Side-chain replacements in a minibinder directed at a Microvirga DUF6894 domain

The surface that the binder covers on the DUF6894 domain-containing protein from Microvirga is made up of one face of a helix, the strands beside it and a stretch of loop. It mixes many acidic side chains with a few aromatic and aliphatic ones. The binder is a helical miniprotein of 94 residues. All structures here are computed, and changes in binding are judged by a prediction model's score for the interface, without experiment.

Target sequence: MPRYFFHTFNGSAHPDTEGTELPGLEEAREEAVQTAGEIIRGQSKKSWKGCDWHMEVTDAAGRALFRLRFSLEELSGATS

Starting design: GPATDERERALRRAVDRAITRGENEAAFRLLTRLHSFILENPAALPESRDDRVYAFAEILRLLRRAIRAATDPERAAELREMIRRLRELYLGPQ

Modelled complex:
Amino acid sequence: MPRYFFHTFNGSAHPDTEGTELPGLEEAREEAVQTAGEIIRGQSKKSWKGCDWHMEVTDAAGRALFRLRFSLEELSGATS
Amino acid sequence: GPATDERERALRRAVDRAITRGENEAAFRLLTRLHSFILENPAALPESRDDRVYAFAEILRLLRRAIRAATDPERAAELREMIRRLRELYLGPQ
Repeated sequence: MPRYFFHTFNGSAHPDTEGTELPGLEEAREEAVQTAGEIIRGQSKKSWKGCDWHMEVTDAAGRALFRLRFSLEELSGATS
Repeated sequence: GPATDERERALRRAVDRAITRGENEAAFRLLTRLHSFILENPAALPESRDDRVYAFAEILRLLRRAIRAATDPERAAELREMIRRLRELYLGPQ
């Protein structure tokens, strides 16, 4: 069963050193969405301001398979 | 502390091996021990909320693997209850 690594970047790297065995890429994408959702829901609002949050999922050889990206963009007139 | 972190990592690796080998009863027993261990050692949790979120995400992936492997609906329900209790511990009010 392939092992996938869910690395997160939010100004700093949060590497996944353990990984998770999943049947294939479809399950890895589903897991990535669920993990990202939990992190986004749980993180402090300060962590999102002007940040370029993303998750890069790799195989055991370190080959990048796909990326999820989330950002908060302040538009003109916003000051807080 | 360091000894508590090492014990947790050892339990996590044991669960990972049991699930990988299809040893679902052993995996469940080890998860029960890991779950109890974490609940009994709240001082070992990261102080920052962001670090808690990442720590919770790691254990949650392990529990979701076990749920996918569960063939007994009662077992799956017990694993989901473990998730609920851990979410409250990691992400609830301090």

In the starting model, the binder's third helix supplies most of the contacts, with the first and fourth helices contributing on its flanks. Each mutant is made from the best design so far and compared with it. Replacements always refer to the binder.

The first mutant combines A57->Y and L60->W, and it comes out far behind in the prediction. In the starting design these third-helix residues rest against the target helix, A57 on I39 and L60 on E38. With both enlarged, the model cannot place the binder reliably. There may be too little room for aromatic rings between the helices, although either replacement could be responsible.

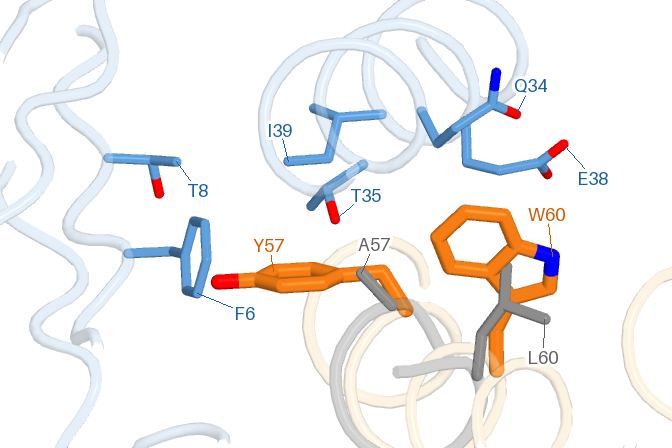
A57->Y and L60->W near target F6, T8, Q34, T35, E38 and I39, with old side chains gray, new ones orange and target residues blue. Here and below, any dashes link polar atoms that lie close in one sampled model; the discussion ignores those that don't recur across predictions.

Y54->Q together with R68->A is far inferior by the score. Binder Y54 lies against target T8, H14 and I39 and hydrogen-bonds to W53, while R68, farther along the third helix, forms a salt bridge with target E31. The mutant gives up both an aromatic ring and a positive charge, and its position on the target becomes uncertain.

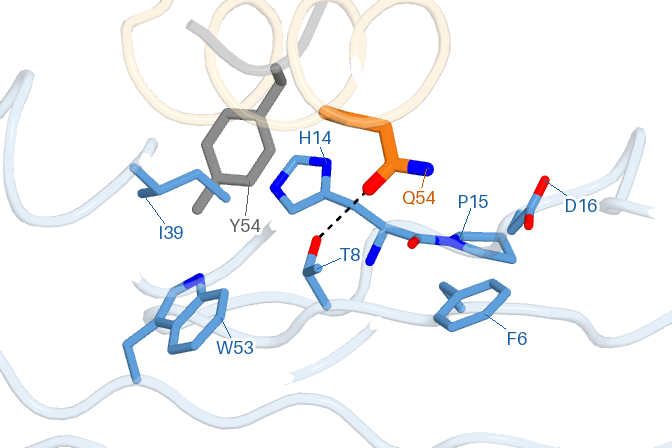
Y54->Q among target F6, T8, H14, P15, D16, I39 and W53.

With T20->S and L31->A, the design comes out ahead in the prediction. Serine, in the first helix, keeps threonine's hydrogen bond to target E21 but not its packing, and binder R65 now settles against that glutamate. Removing the methyl group may make room for the arginine. Position 31, in the second helix, has no lasting contact with the target, but an indirect contribution cannot be excluded. Both replacements are carried forward.

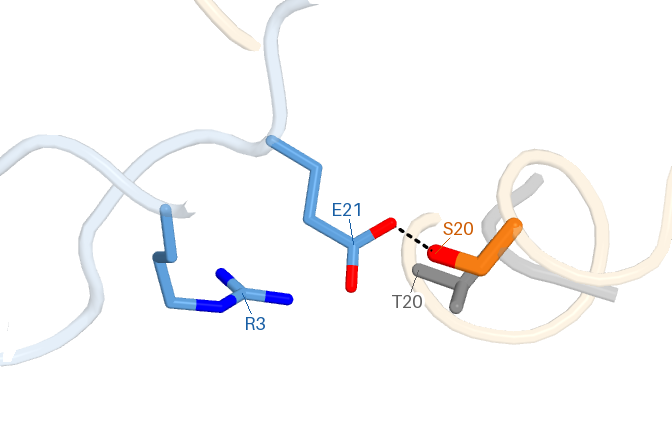
T20->S beside target R3 and E21.

Pairing S20->K with R49->T gives a mutant that is much inferior by the score. The lysine forms a salt bridge with target E21 but also brings its charge close to target R3. At position 49, threonine loses the hydrogen bond that arginine makes to the backbone of target G42. Repulsion, the lost bond or both may outweigh the new salt bridge and some added contact with target Q43.

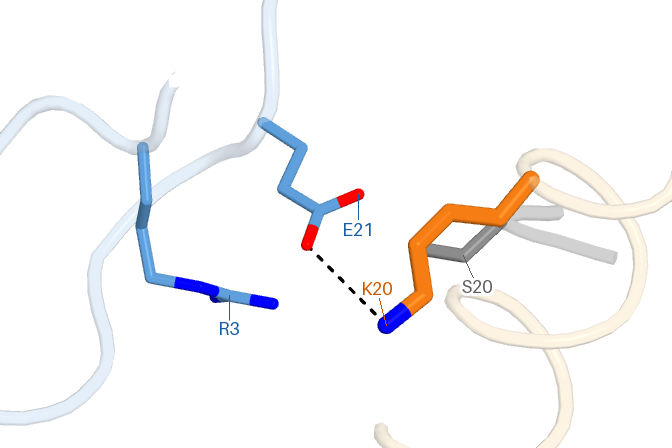
S20->K with target R3 and E21.

The combination of S20->E and Y54->R falls far behind in the prediction. No dependable arrangement of the complex emerges, so the new contacts are unknown. Chemically, an acid takes the place of a hydroxyl bonded to target E21, and a flexible cation replaces the ring lying on target I39. Either could be unfavorable.

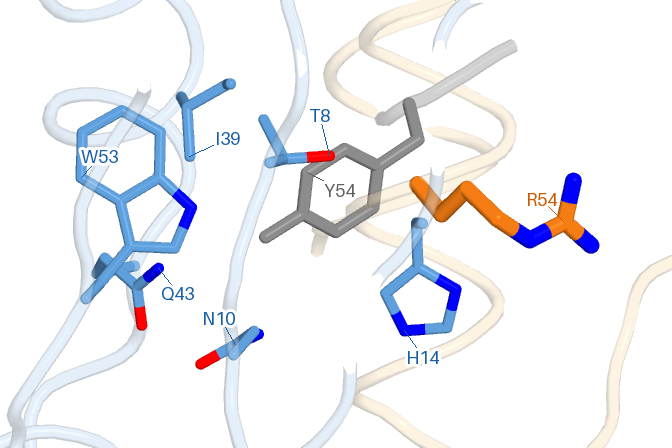
Y54->R among target T8, N10, H14, I39, Q43 and W53.

D50->K and R87->K, made together, are inferior by the score, and by a wide margin. Binder D50, early in the third helix, hydrogen-bonds to target S47 and the backbone of S44. Lysine reaches instead to S12 and the backbone of N10. In the fourth helix, K87 preserves arginine's salt bridge with target E38. The charge reversal at position 50 is the more conspicuous change, but the pair does not isolate it.

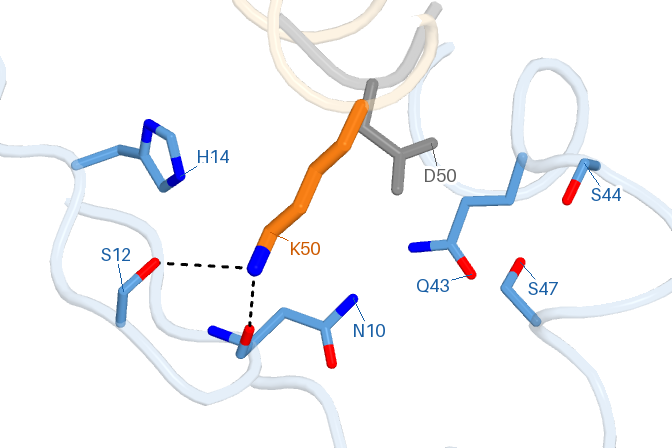
D50->K with target N10, S12, H14, Q43, S44 and S47.

A mutant bearing Y54->L and R61->Y comes out far behind in the prediction. Binder R61, in the middle of the third helix, normally lies against target F6 and E31 and forms a salt bridge with target D16. With that charge and the ring at position 54 both gone, the model finds no convincing way to seat the binder.

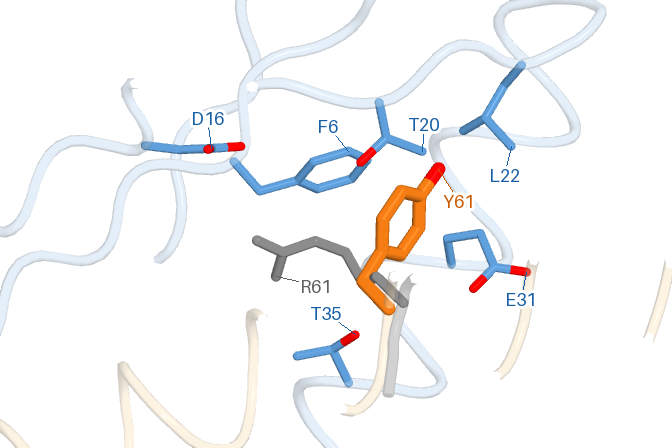
R61->Y near target F6, D16, T20, L22, E31 and T35.

R61->Y alone is likewise far inferior by the score. The placement is again uncertain, so this replacement is enough to disrupt the modelled complex even with Y54 intact. Arginine offers a long chain for packing and a charged tip for target D16. Tyrosine, rigid and neutral, presumably cannot fill both roles.

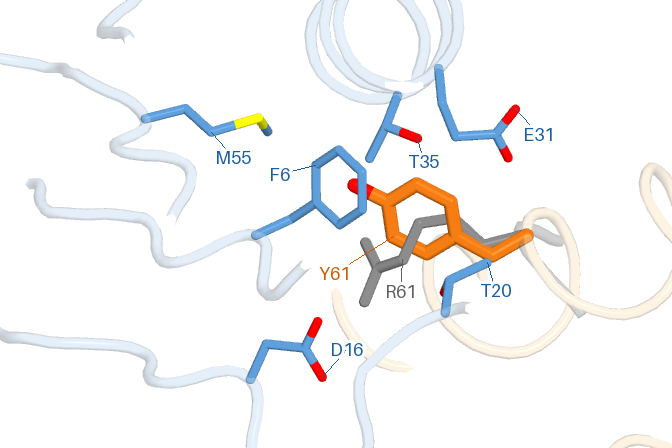
R61->Y with target F6, D16, T20, E31, T35 and M55.

The single replacement Y54->D leaves the design far behind in the prediction. Of tyrosine's four target partners, aspartate retains only H14. Distant contacts shift as well: some new packing appears along the target helix, but the links from binder D16 to target R3 and from binder S20 to target E21 disappear. A short, charged side chain seems unable to fill this partly nonpolar site, and the binder may settle differently as a result.

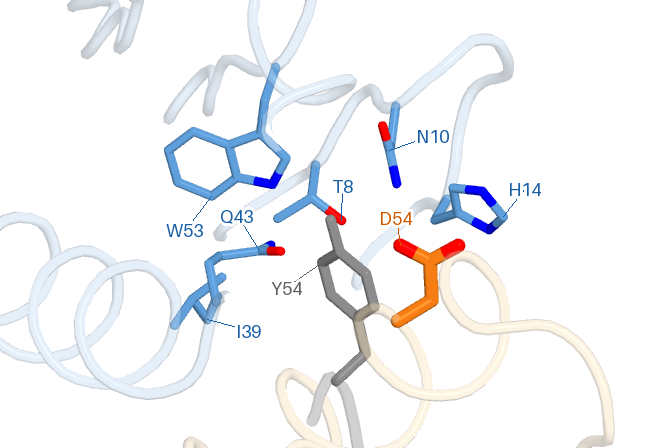
Y54->D among target T8, N10, H14, I39, Q43 and W53.

R87->Y is inferior by the score. Tyrosine makes no persistent contact with the target, so the salt bridge to E38 goes, and binder F56 also loses its packing against that glutamate. The arginine's attraction to E38 is apparently worth more than any repulsion from nearby target R41.

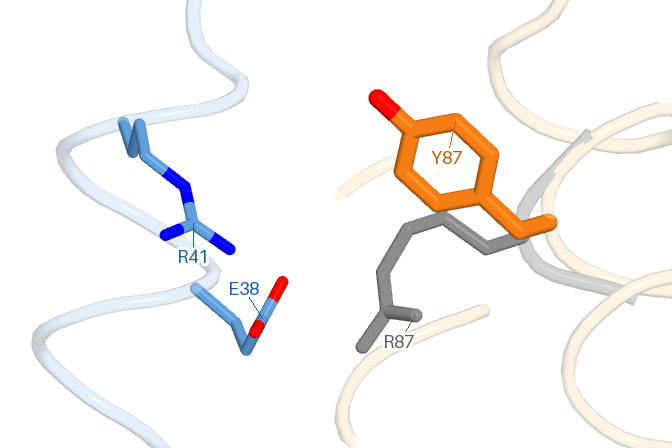
R87->Y beside target E38 and R41.

Together, G1->S and F56->L come out ahead in the prediction. Position 1, at the binder's amino terminus, stays clear of the target in both designs. In the third helix, leucine only grazes target E38, on which phenylalanine rested. The contacts do not explain the gain, though they suggest that this ring is dispensable. Both replacements join the best design so far.

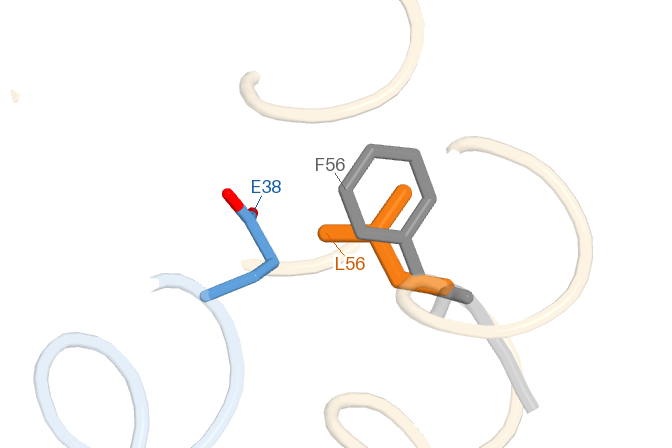
F56->L next to target E38.

By the score, Y54->L with R64->A is greatly inferior. Leucine still lies against target T8, H14 and I39 but cannot hydrogen-bond to W53. Alanine gives up all that R64 does on the target helix: a salt bridge with E31, packing against Q34 and a hydrogen bond to T35. Binder A57 also parts from target I39, and binder R65 from target E21. Preserving the packing at position 54 does not suffice when these other contacts are lost.

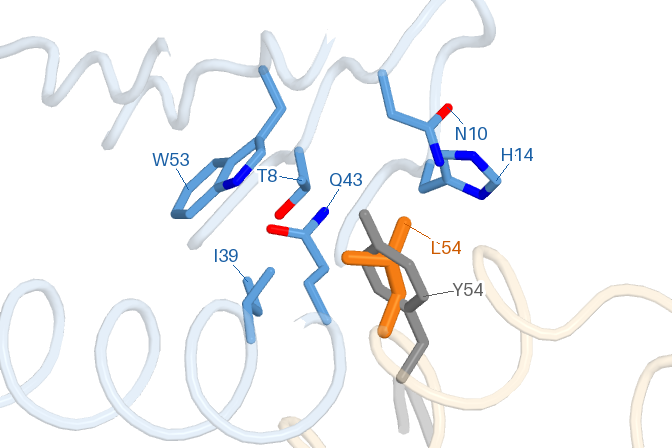
Y54->L among target T8, N10, H14, I39, Q43 and W53.

Lengthening a first-helix acid with D16->E puts the design behind in the prediction. The salt bridge with target R3 survives, and binder R65 is no longer close to the like charge of R3, so the contacts offer no clear reason. The longer side chain may simply pay more to hold the same bridge.

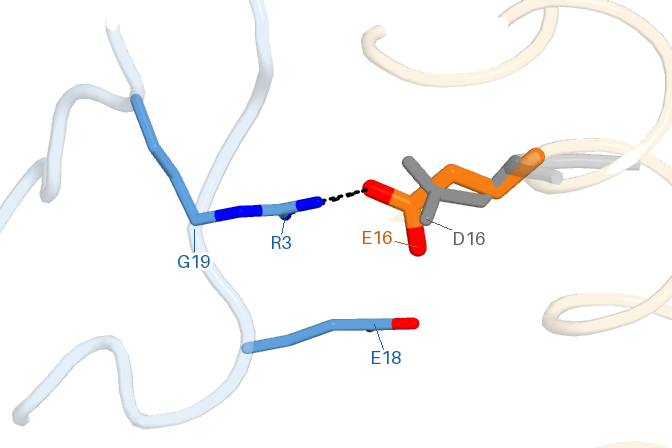
D16->E near target R3, E18 and G19.

The same lengthening in the third helix, D50->E, is superior by the score. Glutamate abandons aspartate's hydrogen bonds to target S47 and the S44 backbone and only brushes N10, H14 and Q43. Binder R65 also loses its packing against target T20. These changes do not account for the improvement, but they show that a favorable prediction need not have more hydrogen bonds. E50 is carried forward.

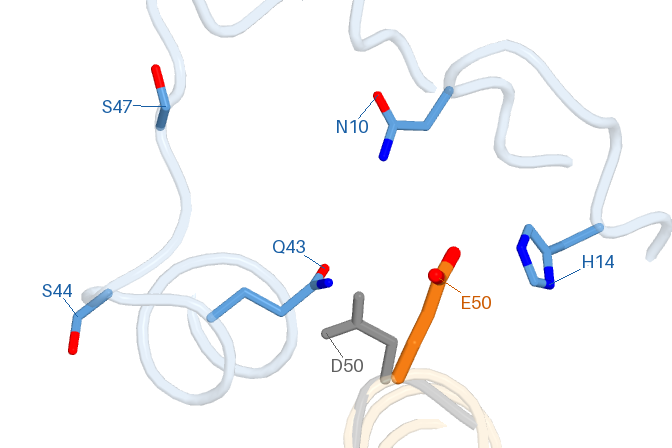
D50->E with target N10, H14, Q43, S44 and S47.

The reversal E50->D, accompanied by L91->I, comes out behind in the prediction. Aspartate again hydrogen-bonds to target S44, while binder V53 loses its contact with target Q43. Position 91, in the fourth helix, only skims target G42 with either side chain. The result agrees with the preference for glutamate just seen, although isoleucine may contribute.

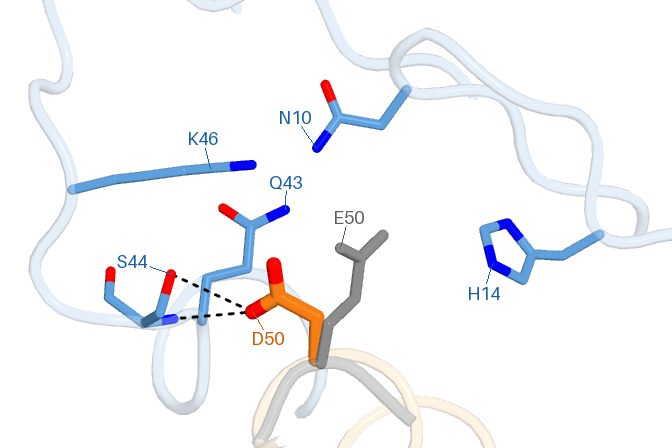
E50->D with target N10, H14, Q43, S44 and K46.

On its own, R64->S is far inferior by the score. Serine makes only slight contact with target Q34 and loses the salt bridge to E31 and the hydrogen bond to T35. The neighboring binder R65 also stops resting against target E21. Reach and positive charge both appear to matter here, which suggests that the earlier R64->A could have been costly by itself.

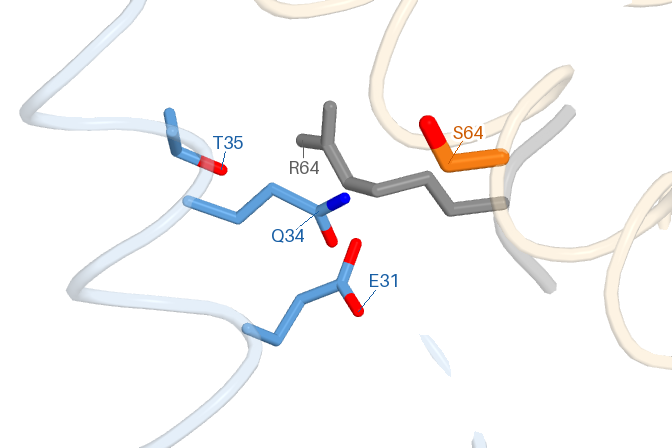
R64->S facing target E31, Q34 and T35.

E50->H combined with Y54->R comes out a long way behind in the prediction. Histidine touches target N10 and H14 only lightly. Arginine lies against H14 and hydrogen-bonds to it, but misses T8, I39 and W53. As with aspartate at position 54, contact with H14 alone seems a poor substitute for the ring, though the loss of the acid at position 50 may add to the deficit.

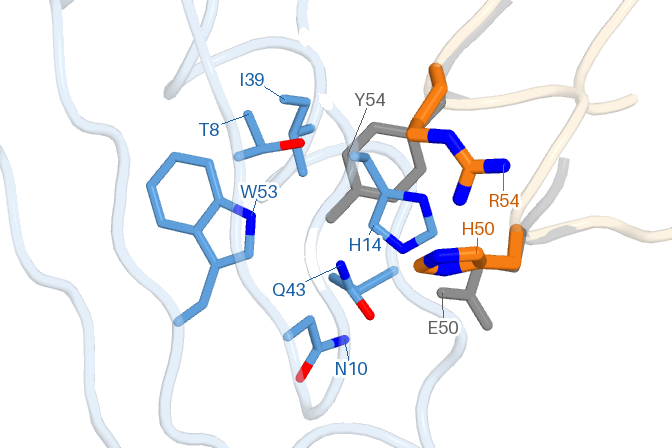
Y54->R and E50->H among target T8, N10, H14, I39, Q43 and W53.

S20->Y yields a mutant that is inferior by the score. The ring leans on target E21, but serine's hydrogen bond to that residue is lost. A short side chain probably places its hydroxyl better for this carboxylate than tyrosine can.

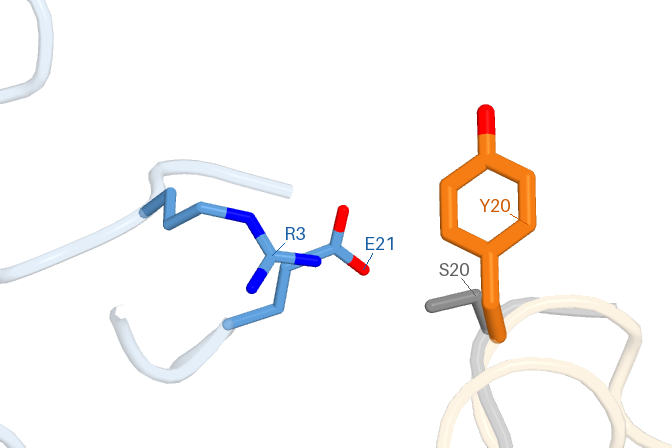
S20->Y beside target R3 and E21.

The best design overall is therefore the one produced by D50->E, which also carries G1->S, T20->S, L31->A and F56->L. It comes out far ahead of the starting design in the prediction, and its interface is modelled with confidence.

Final design: SPATDERERALRRAVDRAISRGENEAAFRLATRLHSFILENPAALPESREDRVYALAEILRLLRRAIRAATDPERAAELREMIRRLRELYLGPQ

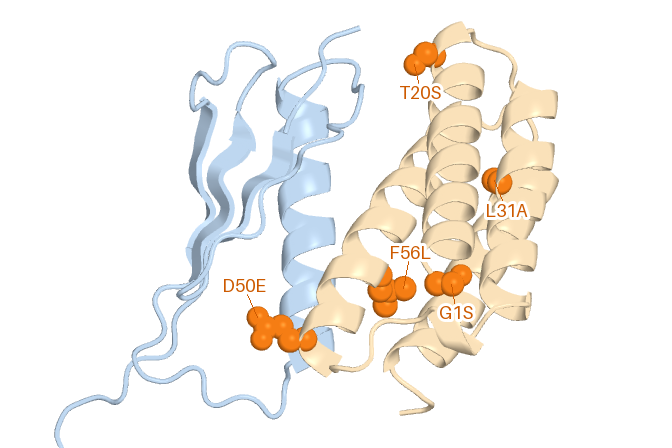
The whole final complex, with the target pale blue, the binder pale orange and the side chains that differ from the start as orange spheres.

For this target, the predictions favor a helix that presents a tyrosine and several arginines. Binder Y54 covers target T8, H14 and I39 and hydrogen-bonds to W53. R61 lies against target F6 and pairs with D16, while R64 engages E31, Q34 and T35. A single replacement at any of these three positions causes a large loss in predicted binding. Binder R87 supports them by pairing with target E38. In the final model, R65 also pairs with target E21 and R68 with E27 and E30, although neither is tested alone.

Around this center, the predictions favor aspartate at binder position 16 facing target R3, a small hydroxyl-bearing residue at 20 facing E21, and glutamate over aspartate at 50. Leucine is accommodated at 56. They argue against removing the ring at 54, exchanging arginine 61, 64 or 87 for the neutral residues tried, or placing tyrosine at 20. On the less certain evidence of paired replacements, they also discourage charged residues at 20, lysine at 50 and bulky aromatics at 57 and 60, where the binder lies against the target helix.